# Nanobody against a bacterial transcriptional regulator: mutations at the interface

The target is a transcriptional regulator from bacteria, possibly a single domain of it. The binder is a nanobody of 113 residues. Both chains are numbered sequentially from the first residue shown.

Target sequence: MDATHRRFASECFNAAWDLLAKRDRTPEEVDEMIDLAHASRWHWTQTKECTPSNLAVGAWQLSRVYAVAGRQDDALHHGQVSLRLCRDNDLSAFHEGYAYEALARAASDPDRGRYLAIAHDLASRVEDEESREALLADLATV

Starting design: DVQLQASGGGSVQAGGSLRLSCVASQNIDNLYLMGWYRQVPGSQRERVALIFWHSIRYAGSVEGRFTISRDNAKNSIYLQMNNLKPEDSAVYYCRALDDPDYWGQGTQVTVSS

The starting design sits on a mostly helical face of the target, with all three CDRs involved. In CDR1, Asn27 packs against target Arg6, Asp29 hydrogen-bonds to Ser10 and touches Trp44, and Tyr32 lies against Phe94 and His95. In CDR2, Phe52 covers Phe94, Glu130 and Ala134, while Trp53 reaches into a largely aromatic patch of Phe13, Val57, Trp60, Phe94 and Tyr98. His54 beside it packs against Trp17, Trp60 and Tyr98 and hydrogen-bonds to Asp138. Two binder arginines meet target acids: framework Arg47 pairs with Glu130, and CDR3 Arg95 with Asp128.

The structures are models, and every effect on binding is likewise computed, judged from how well a structure prediction model rated the interface; nothing here is measured. Each mutant is compared with the working design, meaning the best one so far.

1. N27Q + Y32V is predicted to be deleterious, and the working design stays as it is. Both positions are in CDR1, where Asn27 packs against target Arg6 and Tyr32 both packs against and hydrogen-bonds to His95, with Phe94 alongside. The mutant's placement is too uncertain to read new contacts. Val32 has neither the aromatic ring nor the hydroxyl of Tyr, which may contribute, but the two mutations are not separated.

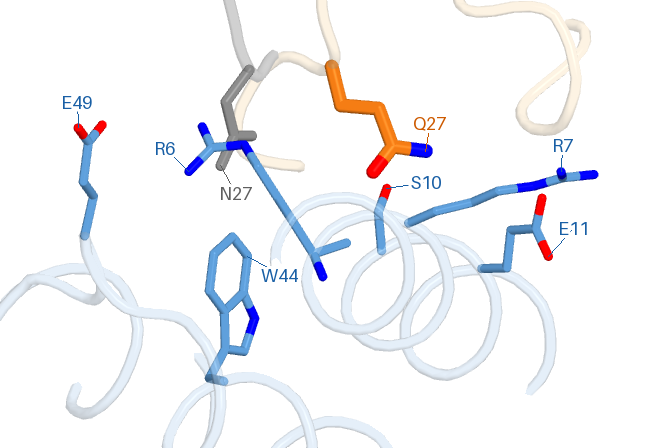
Close-up of N27Q near target Arg6, Ser10 and Trp44, with the old side chain in gray, the new one in orange and the target's residues in blue. The close-ups each come from a single predicted structure, whose polar contacts are dashed; a bond that most other predictions lack is treated as absent in the text.

2. With F52L, the modelled interface deteriorates, so Phe52 is kept. This CDR2 residue packs against target Phe94, Glu130 and Ala134. Leu is also hydrophobic, but it is smaller and has no aromatic ring, so it probably covers this surface less well. The model does not place the mutant firmly enough to show which contacts survive.

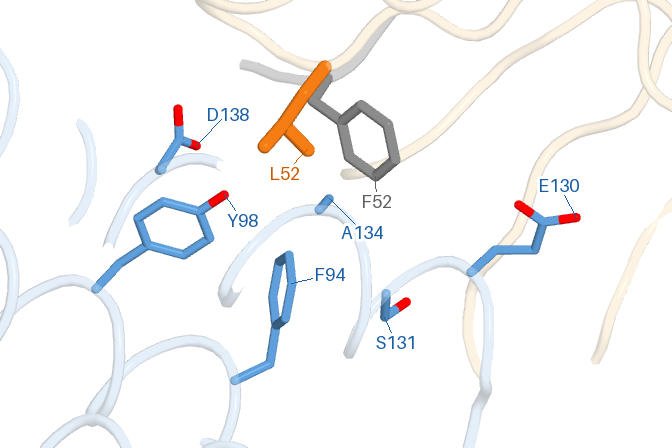
Close-up of F52L near target Phe94, Glu130, Ser131 and Ala134.

3. Y32L is predicted to be neutral, and the working design is unchanged. In CDR1, Tyr32 touches target Phe94 and His95 and hydrogen-bonds to His95. Leu32 keeps only the packing against Phe94. Elsewhere, the backbone of framework Asn72 gains a hydrogen bond to target Arg6, which may help offset the loss. A hydrophobic side chain seems able to satisfy the Phe94 side of this site.

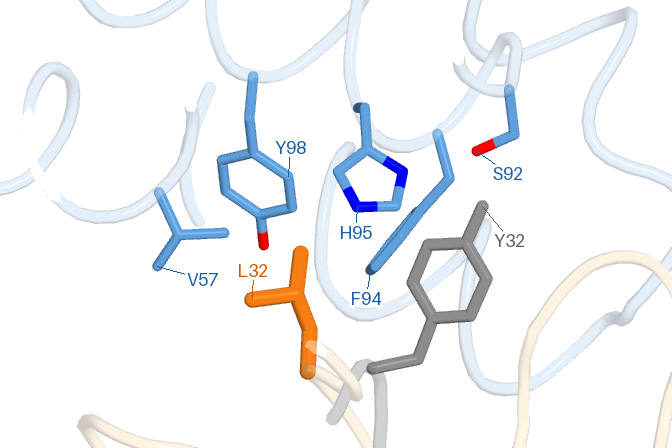
Close-up of Y32L near target Phe94, His95 and Tyr98.

4. For D29E + N30Y + D99E, the predicted effect is close to nil, and none of the three mutations is carried forward. In CDR1, Glu29 still packs against target Ser10 but loses Asp29's hydrogen bond to it and the contact with Trp44. Tyr30 gives up Asn30's hydrogen bond to Asn54 and its packing against Val57, and lies against Trp44 instead. In CDR3, residue 99 only grazes Ser92 either way. One plausible reading is that Tyr30 replaces the Trp44 contact that residue 29 gives up.

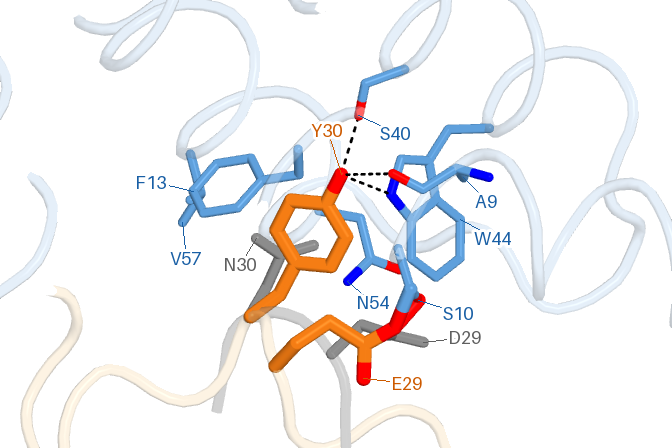
Close-up of D29E and N30Y near target Ser10, Trp44, Asn54 and Val57.

5. H54I leaves the modelled interface about as good as before, and His54 stays in the working design. This CDR2 residue packs against target Trp17, Trp60 and Tyr98 and hydrogen-bonds to Asp138. Ile54 keeps Trp60, and its backbone hydrogen-bonds to Trp17, but the polar link to Asp138 is gone. Ile is hydrophobic enough to suit Trp60, which may balance that loss.

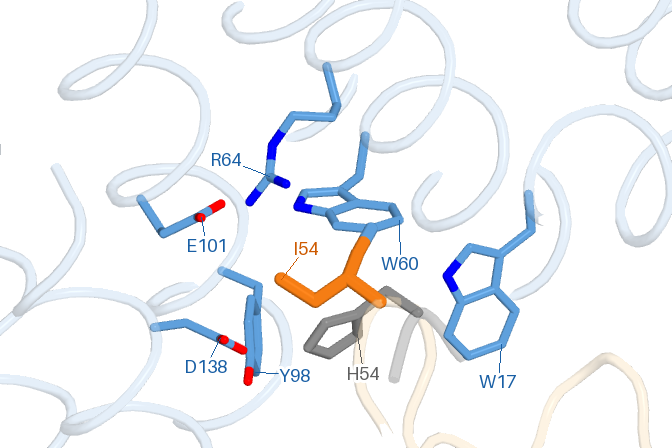
Close-up of H54I near target Trp17, Trp60, Tyr98 and Asp138.

6. D29F + L31F + W53L is predicted to be beneficial, and all three mutations enter the working design. In CDR1, Phe29 replaces a charged side chain that touched Ser10 and Trp44, and now packs against target Phe13 and Trp44. Residue 31 has no steady contact before or after. In CDR2, Leu53 keeps only Val57 from Trp53's broad set of contacts, while Arg57 newly packs against Ala134. An aromatic ring probably suits the Phe13 and Trp44 surface better than an acid does, but the gain belongs to the three mutations together.

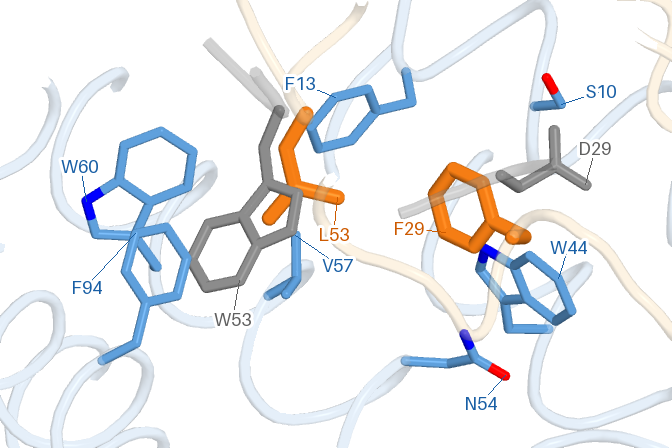
Close-up of D29F and W53L near target Phe13, Trp44, Val57 and Trp60.

7. F29R + F52Y + R57K makes the modelled interface deteriorate sharply, so the working design keeps Phe29, Phe52 and Arg57. Before the change, Phe29 packs against target Phe13 and Trp44, Phe52 against Glu130, Ser131 and Ala134, and Arg57 against Ala134. The mutant has no reliable placement from which to read contacts. R57K preserves the positive charge, whereas F29R puts a charge where an aromatic ring had been, a likely but unproven contributor.

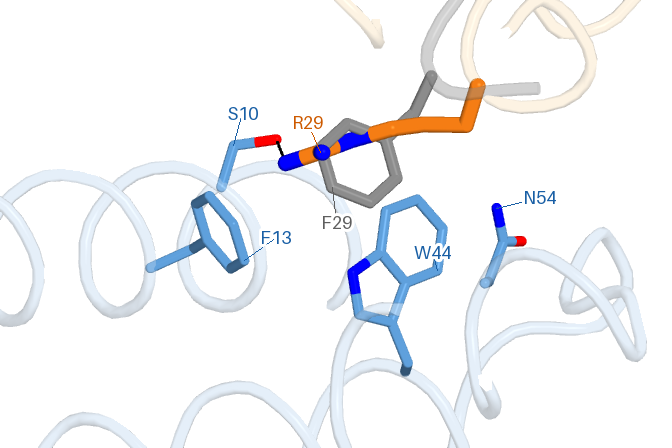
Close-up of F29R near target Ser10, Phe13, Trp44 and Asn54.

8. F29Y + L53Y + R57I has a strongly negative predicted effect and is not carried forward. Phe29 sits on target Phe13 and Trp44, Leu53 on Val57, and Arg57 on Ala134. The model gives no dependable position for the mutant, so the fate of these contacts is unknown. Both tyrosines bring a polar hydroxyl to hydrophobic positions, which may be unfavorable, and R57I removes a positive charge. The mutant cannot say which change matters most.

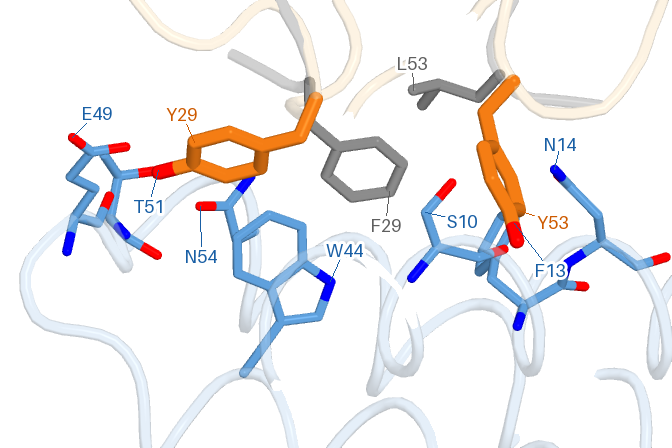
Close-up of F29Y and L53Y near target Ser10, Trp44, Thr51 and Asn54, with the mutant laid onto the earlier design's pose.

9. Under F52V, the modelled interface improves, and Val52 joins the working design. It packs against target Phe94, Ser131 and Ala134, whereas Phe52 lay on Glu130, Ser131 and Ala134. Next to it, Leu53 gains contacts with Phe94 and Tyr98. His54 now hydrogen-bonds to Trp17 through its side chain instead of its backbone and leaves Tyr98, while Arg57 no longer packs against Ala134. The smaller Val may give Leu53 room to settle among the target's aromatic residues.

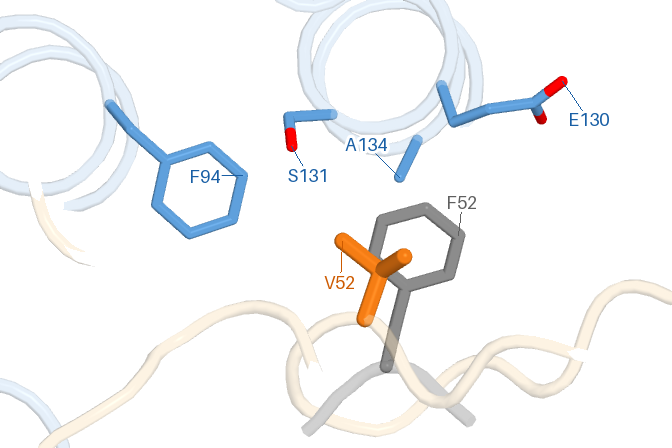
Close-up of F52V near target Phe94, Glu130, Ser131 and Ala134.

10. N30Y + L33Q + L97A is predicted to be strongly deleterious, and the working design keeps its CDR1 and CDR3. The binder shifts on the target. Tyr30 packs against Ser10 and Trp44, and Phe29 loses both of these along with its backbone hydrogen bond to Asn54. Phe31 moves onto Phe13, Trp44 and Asn54. Gln33 gains packing against Phe94 and Ser131 and a hydrogen bond to Ser131, but Ala97 loses Leu97's packing against Asp128. Tyr30 may be competing with Phe29 for the same surface, though the other mutations could also drive the shift.

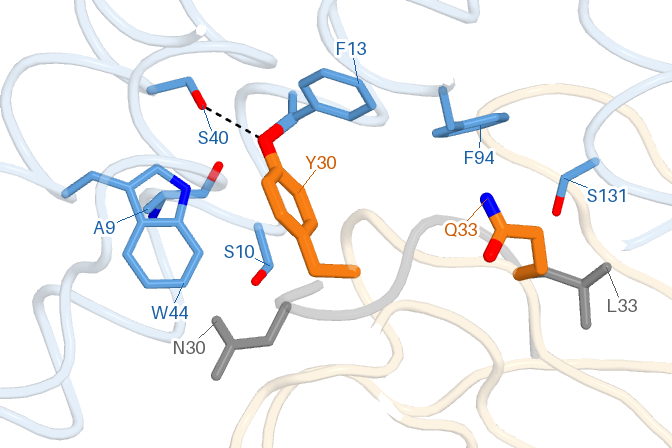
Close-up of N30Y and L33Q near target Ser10, Trp44, Phe94 and Ser131, with the old binder laid onto the new pose.

11. For L53F + R57L + R95W, the predicted effect is negative and large, so the working design does not change. Its Leu53 packs against target Val57, Trp60, Phe94 and Tyr98. Arg57 forms salt bridges with Glu130 and Glu133, and Arg95 forms one with Asp128. The mutant cannot be placed with any certainty. Neither Leu57 nor Trp95 carries a charge to pair with the target's acids, a probable weakness, although L53F may also contribute.

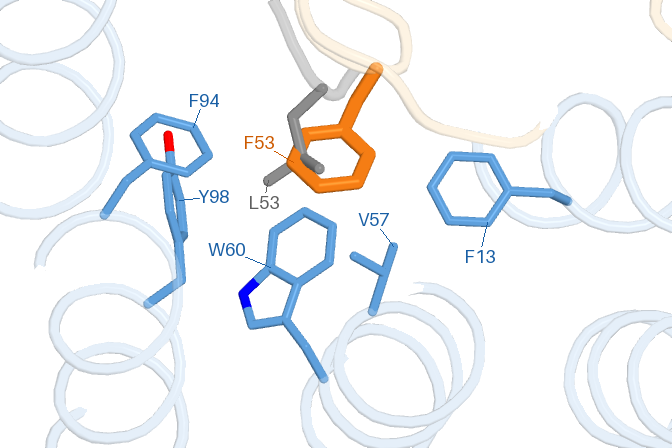
Close-up of L53F near target Val57, Trp60, Phe94 and Tyr98, with the mutant laid onto the earlier design's pose.

12. V52L, a single mutation in CDR2, causes a sharp predicted deterioration, and Val52 stays. Val52 packs against target Phe94, Ser131 and Ala134. Leu52 holds on to Ser131 and gains Glu130 but loses the other two, while Arg57 moves onto Ala134. Leu is the bulkier side chain and may fit less well here. Size alone is not a full rule, because the still larger Phe was acceptable in earlier designs.

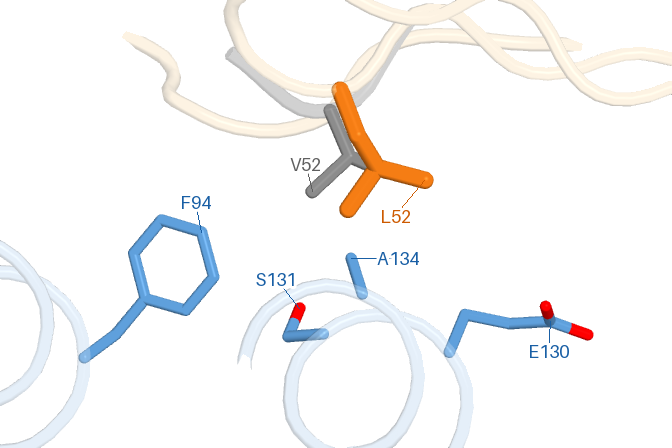
Close-up of V52L near target Phe94, Glu130, Ser131 and Ala134.

13. Y32P is predicted to be highly deleterious, and Tyr32 remains in CDR1. Tyr32 packs against target Phe94, His95 and Ser131; Pro32 still meets Phe94 and His95 and loses only Ser131. That small change in contacts does not account for so large a drop. Proline restricts the backbone, so a strained CDR1 loop is a possible cause that the contacts would not reveal.

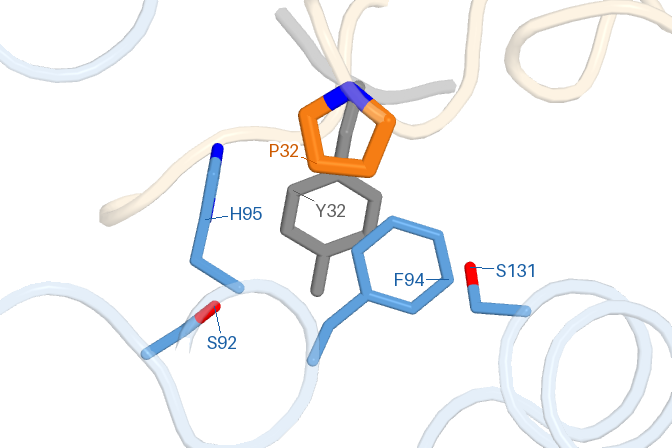
Close-up of Y32P near target Phe94, His95 and Ser131.

14. F29Y + R95I weakens the modelled interface severely, and neither mutation is kept. Tyr29 retains the backbone hydrogen bond to target Asn54 but loses Phe29's packing against Ser10 and Trp44. In CDR3, Ile95 makes no lasting contact, so Arg95's salt bridge with Asp128 disappears. Losing that charge pairing is a likely part of the cost, but the pair of mutations leaves its share unknown.

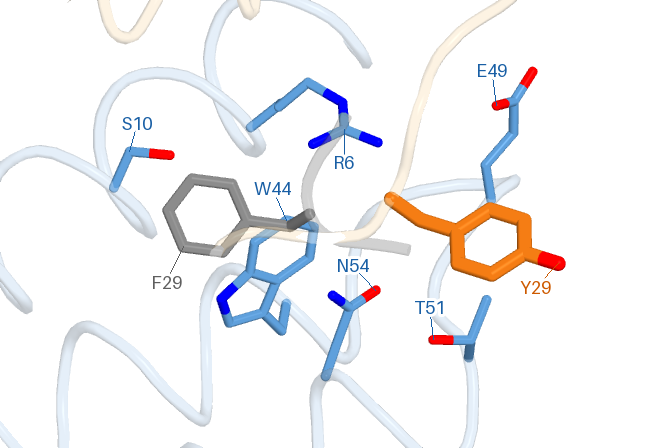
Close-up of F29Y near target Ser10, Trp44, Thr51 and Asn54.

15. M34V + D101E is predicted to be beneficial, and both mutations enter the working design. Neither residue 34 in CDR1 nor residue 101 in CDR3 has a stable target contact before or after the change. The one recorded gain is nearby in CDR3, where Asp98 now hydrogen-bonds to target Ser53. Whether that bond accounts for the improvement is unclear; the contacts offer no fuller explanation.

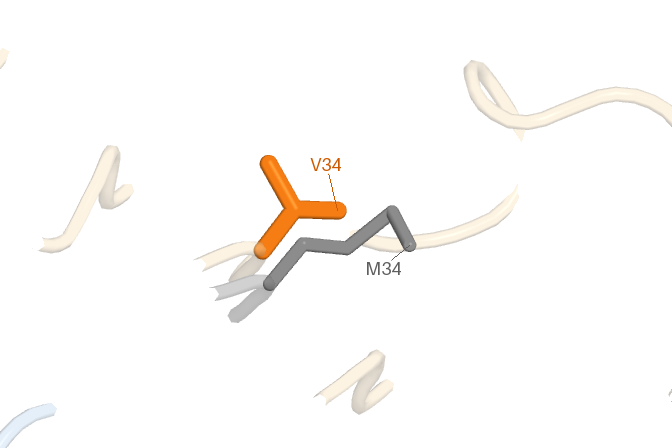
Close-up of M34V, with no target residue close enough to be drawn.

16. L33V + R57Y is strongly unfavorable by prediction, so Leu33 and Arg57 stay. Residue 33 has only marginal contact with the target in either form, near Asp128 and Ser131. The clearer change is in CDR2, where Tyr57 makes no steady contact and the salt bridges from Arg57 to Glu130 and Glu133 vanish. Framework Arg47 picks up Glu133, but Phe29 loses its backbone hydrogen bond to Asn54, and Val52 loses Phe94. The missing positive charge at position 57 probably hurts.

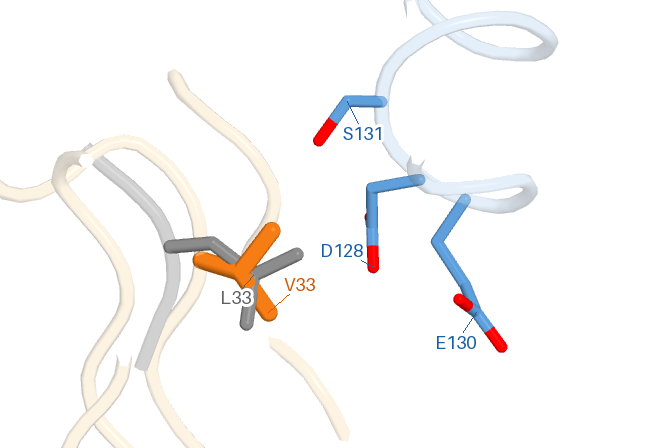
Close-up of L33V near target Asp128, Glu130 and Ser131.

17. F29D + Y32D brings a large predicted deterioration, and the two aromatic residues are retained. Asp29 forms a salt bridge with target Arg6 and still touches Trp44, but loses Ser10 and the backbone hydrogen bond to Asn54. Asp32 keeps Phe94 and hydrogen-bonds to His95. Asn27 gains a hydrogen bond to the backbone of Glu49, while Arg57 loses Glu133 and Asp98 loses Ser53. The new polar links apparently do not make up for two aromatic side chains, though the separate effects are unresolved.

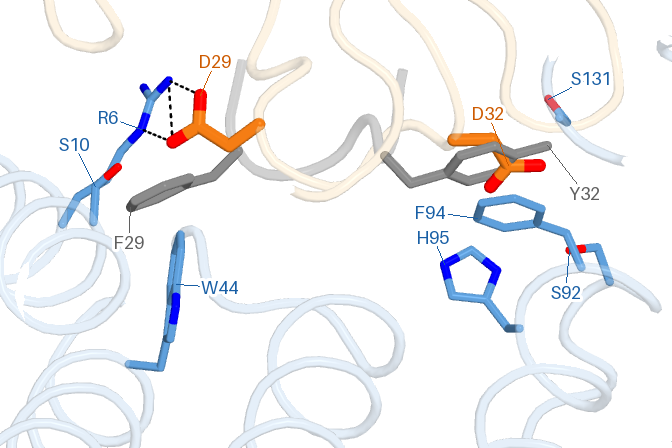
Close-up of F29D and Y32D near target Arg6, Trp44, Phe94 and His95.

18. N30F is predicted to be deleterious, and the working design keeps Asn30. This CDR1 residue lies loosely beside target Glu49, Thr51, Ser53 and Asn54. Phe30 is left with a marginal contact to Asn54, and neighboring Phe29 loses its packing against Ser10. A large hydrophobic side chain that finds no surface to cover is a plausible drawback here.

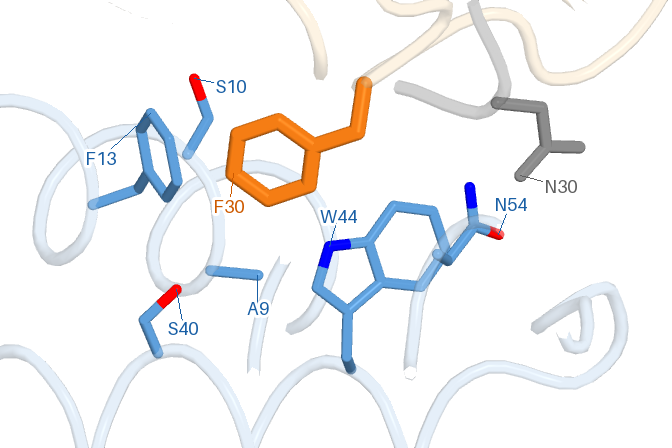
Close-up of N30F near target Ser10, Trp44 and Asn54, with the old binder laid onto the new pose.

The best design overall is therefore the one formed at mutant 15. It carries D29F, L31F, M34V, F52V, W53L and D101E, and its interface is predicted to be far better than that of the starting design.

Final design: DVQLQASGGGSVQAGGSLRLSCVASQNIFNFYLVGWYRQVPGSQRERVALIVLHSIRYAGSVEGRFTISRDNAKNSIYLQMNNLKPEDSAVYYCRALDDPEYWGQGTQVTVSS

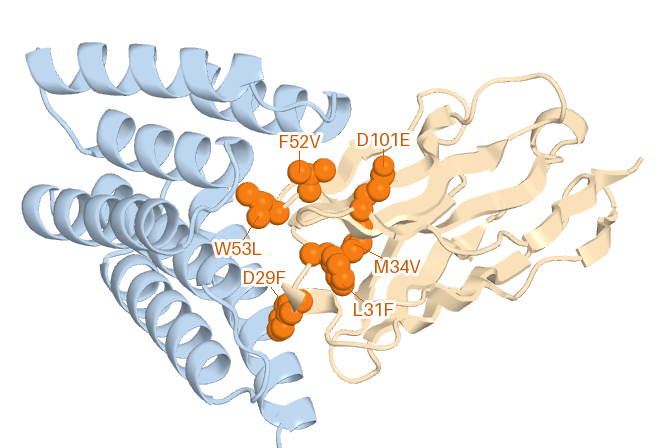
The whole final complex, with the target in pale blue, the binder in pale orange and the side chains that differ from the start as orange spheres.

The predictions favor a binder that covers this target's aromatic surface with hydrophobic side chains and meets its acids with arginines. In CDR1, position 29 favors Phe against Ser10 and Trp44; every mutant that replaced it fared far worse, though always alongside other mutations. Position 32 favors Tyr near Phe94 and His95. Leu was neutral there in the starting design, while Pro is best avoided. Position 30 is better left as Asn than filled with Phe, and Tyr there gave mixed results in combinations.

In CDR2, position 52 favors Val against Phe94 and Ala134, and Leu did poorly in both designs where it was tried. Position 53 appears to suit Leu, which reaches Val57, Trp60, Phe94 and Tyr98, although it was never tested alone. His54 links Trp17, Trp60 and Asp138, yet Ile was neutral at the start, so this position may be more tolerant.

For charge, the predictions favor keeping Arg57 opposite Glu130 and Glu133, and Arg95 opposite Asp128. Every mutant without one of these arginines fared far worse, but always with other mutations present. Arg47 also pairs with Glu130 and was never varied. Leu97 packs against Asp128, and its replacement was tested only in a combination. Finally, M34V + D101E is a reminder that residues without direct contacts can still matter to the prediction.